# Editing a nanobody against a halobacterial rhodanese domain-containing protein

The surface this nanobody covers consists of helices rich in acidic side chains and a neighbouring strand bearing arginines and hydrophobic residues. It belongs to a rhodanese domain-containing protein from Halobacteria.

Target sequence: MTLTVEPPESPDITNRGLPRALEPADSLEGTSDLRREELEGILRDGAWSEAFNEWAEYTDLDEAEYERIRDAGLFHELDFYWDPLEARLRFEVPTLPSALAEQTDLASKATTELTDLGHIVVERLEDGYVDWGEEGDSGDTWSEETFESG

Starting nanobody: EVQLVESGGGLVQAGGSLRLFCAASGFDFGLSIMAWLRQAPGKRREWVAYILPKGYARYADSVRDRFTISRDNAKNTVSLQMNSLKPEDTAIYFCAALPYNSYYSSGRTGDYDHWGQGTQVTVSS

Backbone model:
């Protein structure tokens, strides 16, 4: 039910290249448009550990499964950045190493759990990043979209 | 064929409670982010709550502490328990599914792949 482990070290996202999702984009801006330095600061300032601990309350991983995923470096390989084309925060889950990917059950669990963790982290990053302006999913930007009156 | 079918709406007096249900079929429910959104007459659609496959949930500030979203992955259902209802909660409530591989911080209305037809909730004074 609840995984009781200390959070692993937060991802070092400032030393990353262009995210795979943005490779085909004609982005005029590299690392500064991706805002990774600012986001890493928020991660280190508590957002990572808080998100991880919250995630650990919901995870289906047992301690042995967690340790295998951690030892493969997969928590450290999570990526977080500002998508300048969509004007939104985004995360990416790492590609699983071949040895883990061949273990179908654990690979499926790893992908699902890392995706859940990524969602929890990215929402806390959004809460901590003042320059978003208005919150889209609870703010005026979302409320200004007109639903078809049908 | 994908279907999301809402139920449980109706007329209730202020301070009362309702529980909405959404039955899902035709897609990978257990890998989907499920959400409730609502639209009052003459207003824009607004997000109410979402729930990740493992049960982590988030709520709009206007409903926090009064509404609870939950899911049953074995039955492919999501529900919204609404307590302490106010006239401002009057709206058509929609069940929606957001792709699990959507990696953004928040869901916009355009991100949802599947929508129900909605169920009316009316809260009288």
């Amino acid at each position: 039910m609840t995984l009781t482990v200390e959070p692993p070290e937060s991802p070092d996202i400032t030393n990353r290249g262009l995210p795979r999702a943005l490779e085909p984009a004609d982005s005029l801006e590299g690392t500064s448009d991706l805002r990774r330095e600012e986001l890493e600061g928020i991660l280190r300032d508590g957002a990572w550990s808080e998100a991880f601990n919250e995630w650990a309350e919901y995870t289906d991983l047992d301690e042995a499964e967690y340790e295998r995923i951690r030892d493969a470096g997969l928590f450290h390989e999570l990526d977080f950045y500002w998508d300048p084309l969509e004007a939104r925060l985004r995360f990416e889950v790492p590609t699983l190493p071949s040895a883990l990917a061949e273990q179908t059950d654990l690979a499926s669990k790893a992908t699902t759990e890392l995706t859940d963790l990524g969602h929890i982290v990215v929402e806390r990053l959004e809460d901590g990043y003042v320059d978003w302006g208005e919150e889209g999913d609870s703010g005026d930007t979302w409320s200004e979209e007109t639903f078809e009156s049908g | 064929e994908v279907q999301l079918v809402e139920s449980g709406g109706g007329l209730v007096q202020a301070g009362g409670s309702l529980r909405l249900f959404c039955a899902a079929s035709g897609f990978d429910f257990g890998l989907s982010i499920m959400a409730w959104l609502r639209q009052a007459p003459g207003k824009r659609r607004e997000w109410v709550a979402y729930i990740l496959p493992k049960g982590y949930a988030r709520y709009a500030d206007s409903v926090r502490d009064r509404f609870t979203i939950s899911r049953d992955n074995a039955k492919n259902t999501v529900s919204l328990q609404m307590n302490s209802l106010k006239p401002e909660d009057t709206a058509i409530y929609f069940c929606a599914a957001l792709p699990y591989n959507s990696y953004y911080s928040s869901g916009r209305t355009g991100d949802y792949d599947h929508w129900g037809q909605g169920t009316q909730v009316t809260v009288s004074s």

All structures and binding changes here are computational predictions, not experimental observations. Numbering is sequential along each chain and follows no antibody scheme. Each variant edits the current lead, initially the starting nanobody.

## Variant 1: L52K, R58D

In the binder's CDR2 loop, Leu52 rests against target Asp116 and His119, while Arg58 forms salt bridges with target Glu123 and Asp127.

The edits are predicted to destabilize the complex greatly. No reliable pose emerges, but aspartate would plausibly repel the acids that arginine attracts.

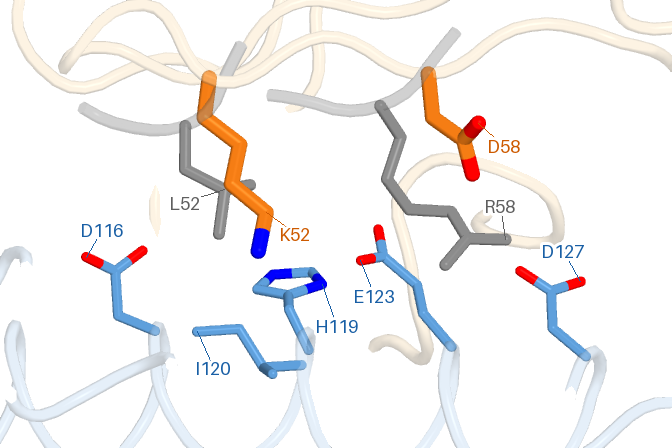
L52K and R58D near target Asp116, His119, Glu123 and Asp127, with old side chains gray, new ones orange and target residues blue. The close-ups each come from a single predicted structure, whose polar contacts are dashed; the text counts only contacts that most of the models share.

## Variant 2: Y50N, Y104L, R108A, T109V

Binder Tyr50 contacts target Glu123, and Tyr104 hydrogen-bonds to target Asp83 and Arg90. Binder Arg108 bonds to the target's Glu86 backbone, while Thr109 grazes target Glu145.

By the score, this variant is far inferior. Its placement is uncertain, perhaps because several polar contacts disappear together.

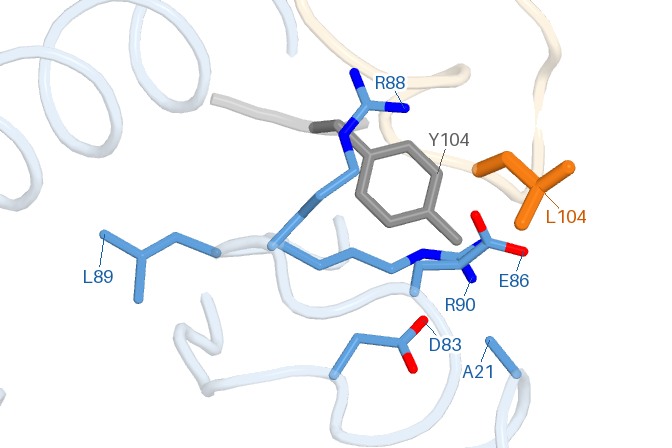
Y104L laid onto the earlier pose, near target Asp83, Glu86, Arg88 and Arg90.

## Variant 3: L52F, R58N, Y100F, Y103I

Binder Leu52 and Arg58 face the target's acidic helix. In CDR3, Tyr100 hydrogen-bonds to target Thr112 and Asp116, and Tyr103 pairs backbones with target Phe91.

The combination is predicted to diminish binding sharply. There is no dependable pose to inspect, though losing Arg58's charge may contribute.

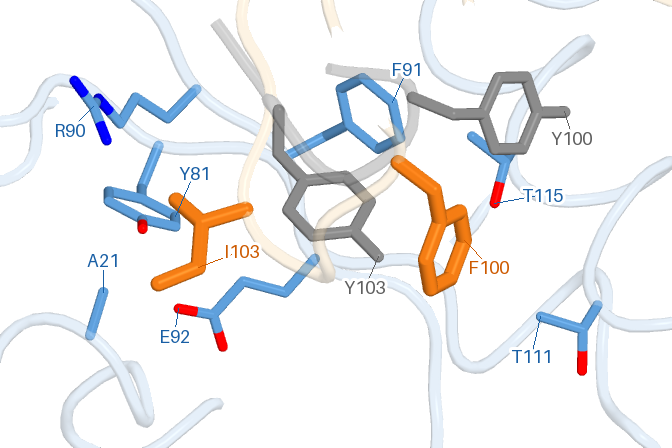
Y100F and Y103I near target Arg90, Phe91 and Thr115.

## Variant 4: Y56W, Y104N

Binder Tyr56 lies against target Glu54, Tyr58 and Ile120. Binder Tyr104 contacts target Asp83, Glu86, Arg88 and Arg90.

This pair is predicted to stabilize the complex greatly, and the variant becomes the current lead. In a shifted pose, Trp56 hydrogen-bonds to target Glu54 and covers target Tyr58, Ile120 and Glu123. Binder Asn104 bonds to target Arg90 and the Phe91 backbone, taking over Tyr103's pairing. The larger ring may suit the helices and the small amide the strand, but their contributions cannot be separated.

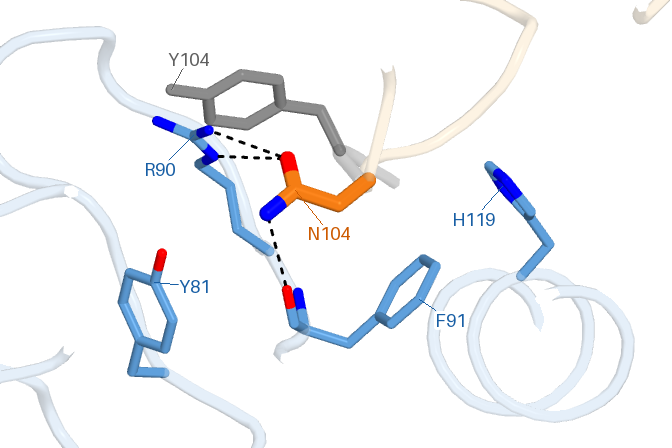
Y104N near target Arg90, Phe91 and His119, with the old binder laid onto the new pose.

## Variant 5: P53Y, G55Y

In CDR2, Pro53 and Gly55 only brush target Asp116 and Tyr58, respectively.

The result is inferior by the score. Binder Tyr53 reaches target Thr112, but Tyr55 adds little, and Tyr100 loses its bond to the target's Asp116 backbone. Proline and glycine may matter for loop shape.

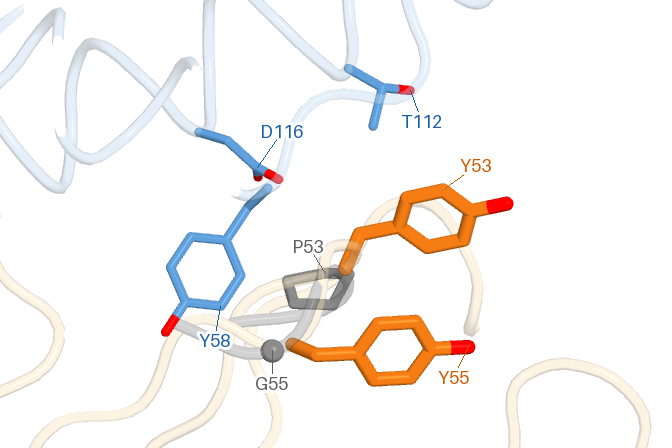
P53Y and G55Y near target Tyr58, Thr112 and Asp116.

## Variant 6: L31V, I33R, Y100W, G110A

Binder Leu31, Ile33 and Gly110 make marginal contact, whereas Tyr100 nestles against target Thr112, Thr115, Asp116 and His119.

These edits are predicted to destabilize the complex severely. Although Arg33 hydrogen-bonds to target His119, the pose moves and Trp100 scarcely meets the helix. Tryptophan may be too bulky here.

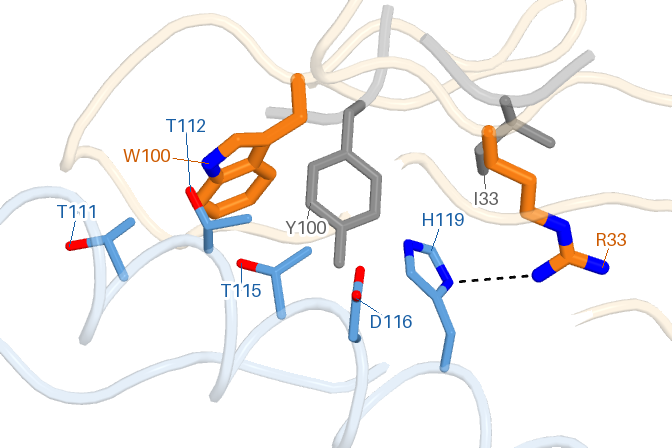
Y100W and I33R near target Thr112, Thr115, Asp116 and His119.

## Variant 7: W56R, Y103N, N104F, R108G

Binder Trp56, Tyr103 and Asn104 hydrogen-bond to target Glu54, Arg88 and Phe91, respectively. In the current lead, Arg108 pairs with target Glu123 and Glu126.

The variant is far inferior by the score. Binder Arg56 gains salt bridges to target Glu54 and Glu123, but the other new residues make only glancing contact. The loosened CDR3 probably outweighs that gain.

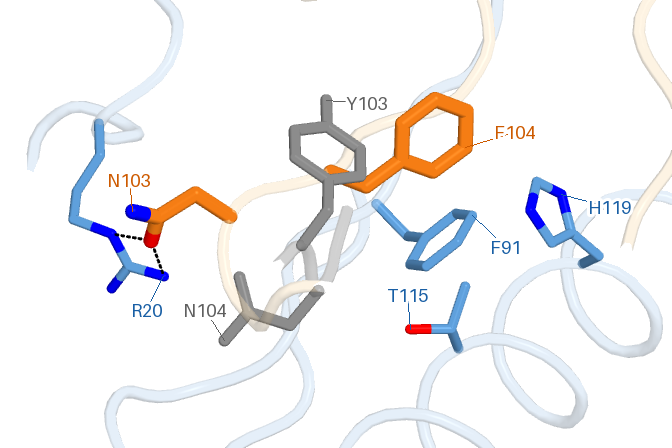
N104F and Y103N near target Arg20, Phe91 and His119, with the old binder laid onto the new pose.

## Variant 8: I33L, Y103G, N104Y, T109S

Binder Ile33 grazes target His119, Tyr103 and Thr109 bond to target Arg88, and Asn104 holds target Arg90 and Phe91.

Together, the edits are predicted to diminish binding. Backbone pairing with target Phe91 passes to Gly103, while Tyr104 leans on target Arg88 and Arg90. Lost hydrogen bonds or glycine's flexibility may be the cost.

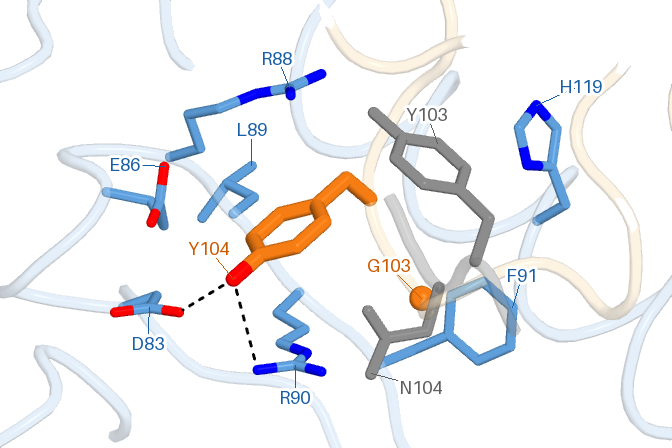
N104Y and Y103G near target Arg88, Arg90 and Phe91.

## Variant 9: G55L, S106D

Binder Gly55 skims target Tyr58, and Ser106 in CDR3 hydrogen-bonds to target Glu123.

This pair is predicted to diminish binding greatly. Binder Leu55 gains little, and Asp106 replaces the hydrogen bond with a negative charge beside target Glu123 and Glu126. Repulsion is a likely contributor.

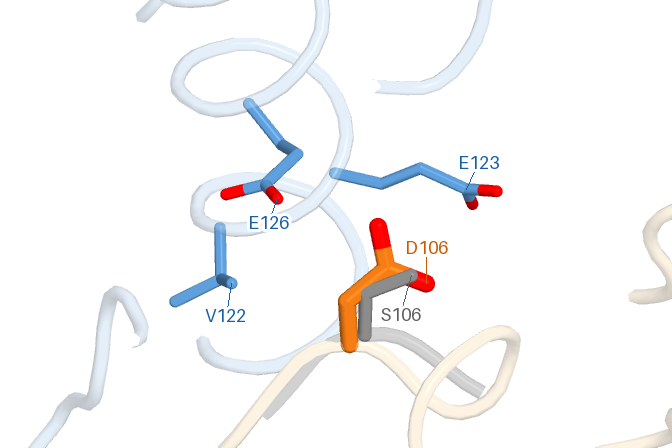
S106D near target Val122, Glu123 and Glu126.

## Variant 10: L52K, R58N

Binder Leu52 now sits on target His119 and Ile120, while Arg58 still bridges target Glu123 and Asp127.

The changes are predicted to destabilize the complex strongly. No clear binding mode remains. Lysine may be costly to bury, and asparagine cannot form salt bridges.

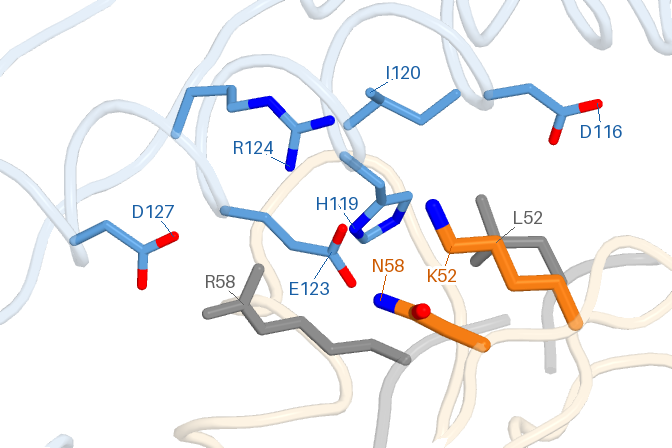
L52K and R58N near target His119, Ile120, Glu123 and Asp127.

## Variant 11: I33L, W56R, N104F, T109S

Binder Ile33 borders target His119, and Trp56 covers target Tyr58 and Ile120. Binder Asn104 and Thr109 bond to the target strand.

By the score, the variant is inferior. Binder Arg56 pairs with target Glu54, and Phe104 keeps the backbone pairing with target Phe91. Hydrogen bonds from positions 104 and 109 to the strand's arginines disappear, as does Arg58's bridge to target Asp127, possibly outweighing the new packing.

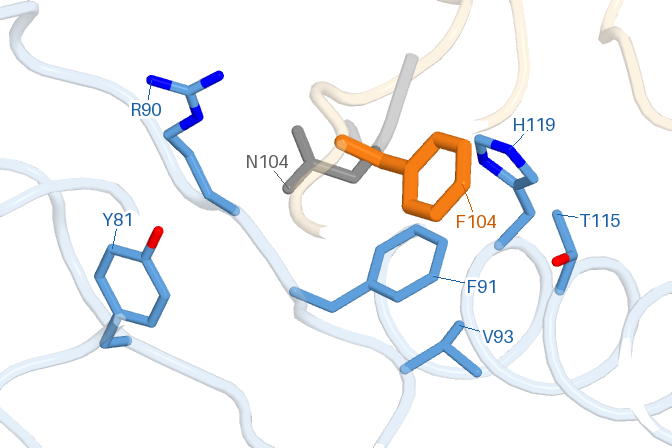
N104F near target Phe91, Val93, Thr115 and His119.

## Variant 12: W56S, N104Q, R108S, D111N

Binder Trp56 and Arg108 engage the target helices, Asn104 holds the strand, and Asp111 just reaches target Thr146.

This set is predicted to diminish binding severely. The pose is unresolved, but losing both an aromatic surface and Arg108's salt bridges is a plausible cause.

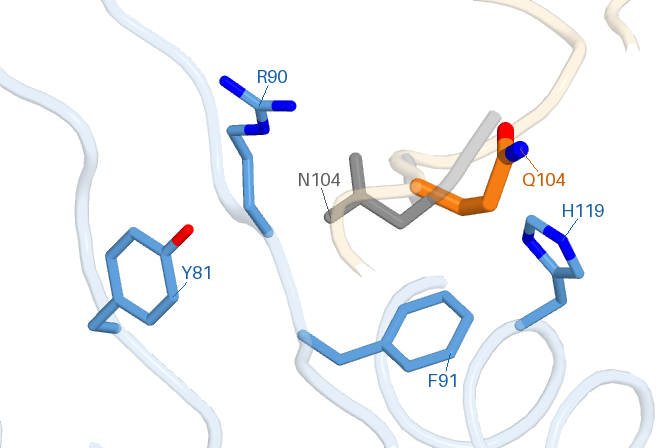
N104Q near target Tyr81, Arg90, Phe91 and His119.

## Variant 13: W56Y, D111N

Binder Trp56 donates a hydrogen bond to target Glu54, while Asp111 is peripheral.

The variant proves inferior by the score. Binder Tyr56 packs without that bond, and Arg108 loses its bridge to target Glu126. This suggests that tryptophan helps, although D111N prevents a clean comparison.

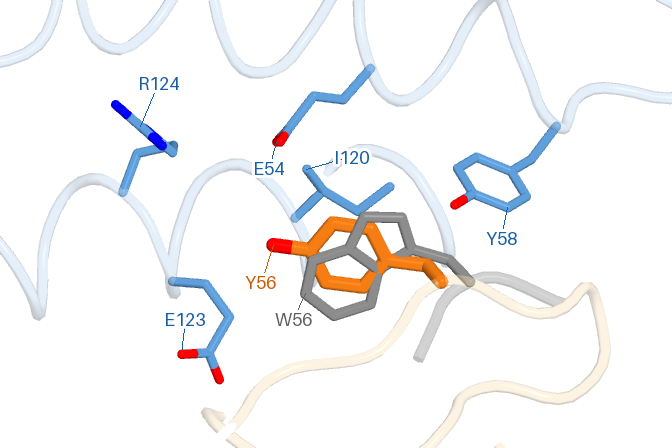
W56Y near target Glu54, Tyr58, Ile120 and Glu123.

## Variant 14: I33L, W56R, N104Y, D113E

Binder Ile33 lightly touches target His119, Trp56 bonds to target Glu54, and Asn104 to target Arg90 and Phe91. Binder Asp113 has no lasting contact.

The edits are predicted to destabilize the complex. Binder Arg56 bridges target Glu54 and Glu123, but Arg58 releases target Asp127, and Tyr104 lacks the bond to target Arg90. Extra positive charge apparently does not compensate.

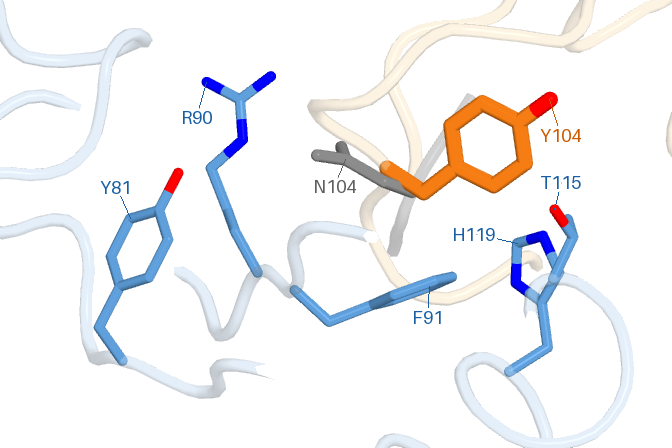
N104Y near target Arg90, Phe91, Thr115 and His119.

## Variant 15: G55T, Y103F, S106T, G110S

Binder Tyr103 hydrogen-bonds to target Arg88 and His119, and Ser106 to target Glu123. Both glycines hardly meet the target.

The outcome is far inferior by the score. Binder Phe103 moves against target Arg20, Ala21 and Glu92, Thr106 lacks serine's bond, and Asn104 loses its bonds to target Phe91. Even conservative edits appear able to displace this loop.

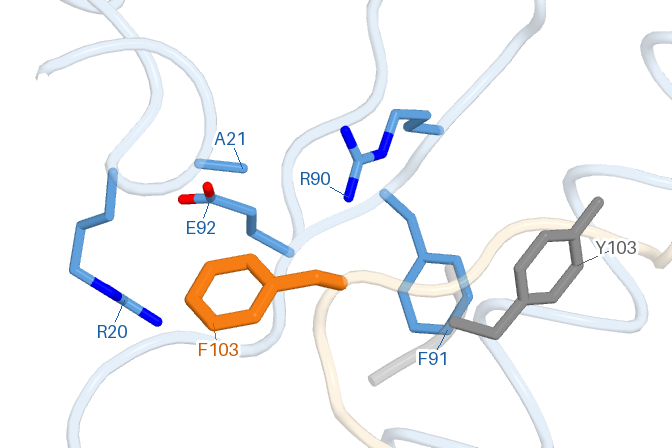
Y103F near target Arg20, Ala21 and Glu92, with the old binder laid onto the new pose.

## Variant 16: Y100F, Y103S, N104Y, G107K

Binder Tyr100 bonds to target Thr112 and Asp116, Tyr103 and Asn104 engage the strand, and Gly107 grazes target Glu123.

This combination is predicted to boost binding and becomes the current lead. Binder Phe100 retains the helix packing, Ser103 bonds to target Arg90 and Phe91, and Tyr104 lies against target Arg88 and Arg90. Binder Lys107 forms salt bridges with target Glu123 and Glu126. Because N104Y also occurs in inferior variants, its effect may depend on its neighbours, and no single edit can be credited.

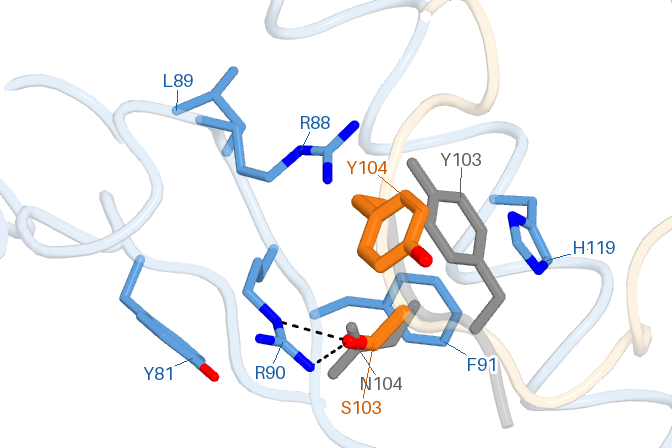
N104Y and Y103S near target Arg88, Arg90, Phe91 and His119.

## The resulting design: Y56W, Y100F, Y103S, G107K

Variant 16 is the best overall, far superior to the start by the score. Position 104 has returned to its original tyrosine.

Final sequence: EVQLVESGGGLVQAGGSLRLFCAASGFDFGLSIMAWLRQAPGKRREWVAYILPKGWARYADSVRDRFTISRDNAKNTVSLQMNSLKPEDTAIYFCAALPFNSSYSSKRTGDYDHWGQGTQVTVSS

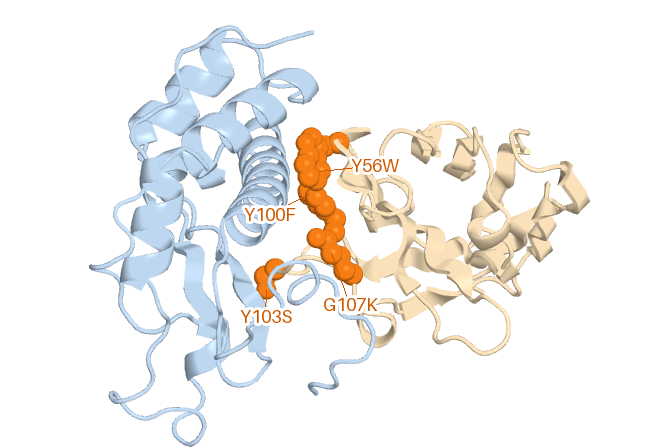
The whole final complex, with the target pale blue, the binder pale orange and side chains that differ from the start as orange spheres.

## What this target wants

Every variant combines edits, so preferences at single positions are inferences. Against the helices, the predictions favor hydrophobic packing from binder Leu52, Trp56 and a phenylalanine or tyrosine at 100, with Trp56 also bonding to target Glu54. They favor positive side chains at binder positions 58 and 107, facing target Glu123, Glu126 and Asp127.

Along the strand, the favored designs place a small polar residue, binder Ser103 or Asn104, where it bonds to target Arg90 and pairs backbones with target Phe91.

The predictions disfavor combinations that put acids at binder position 58 or 106, replace Leu52 and Arg58 together, remove Trp56, enlarge Gly55 or introduce tryptophan at 100.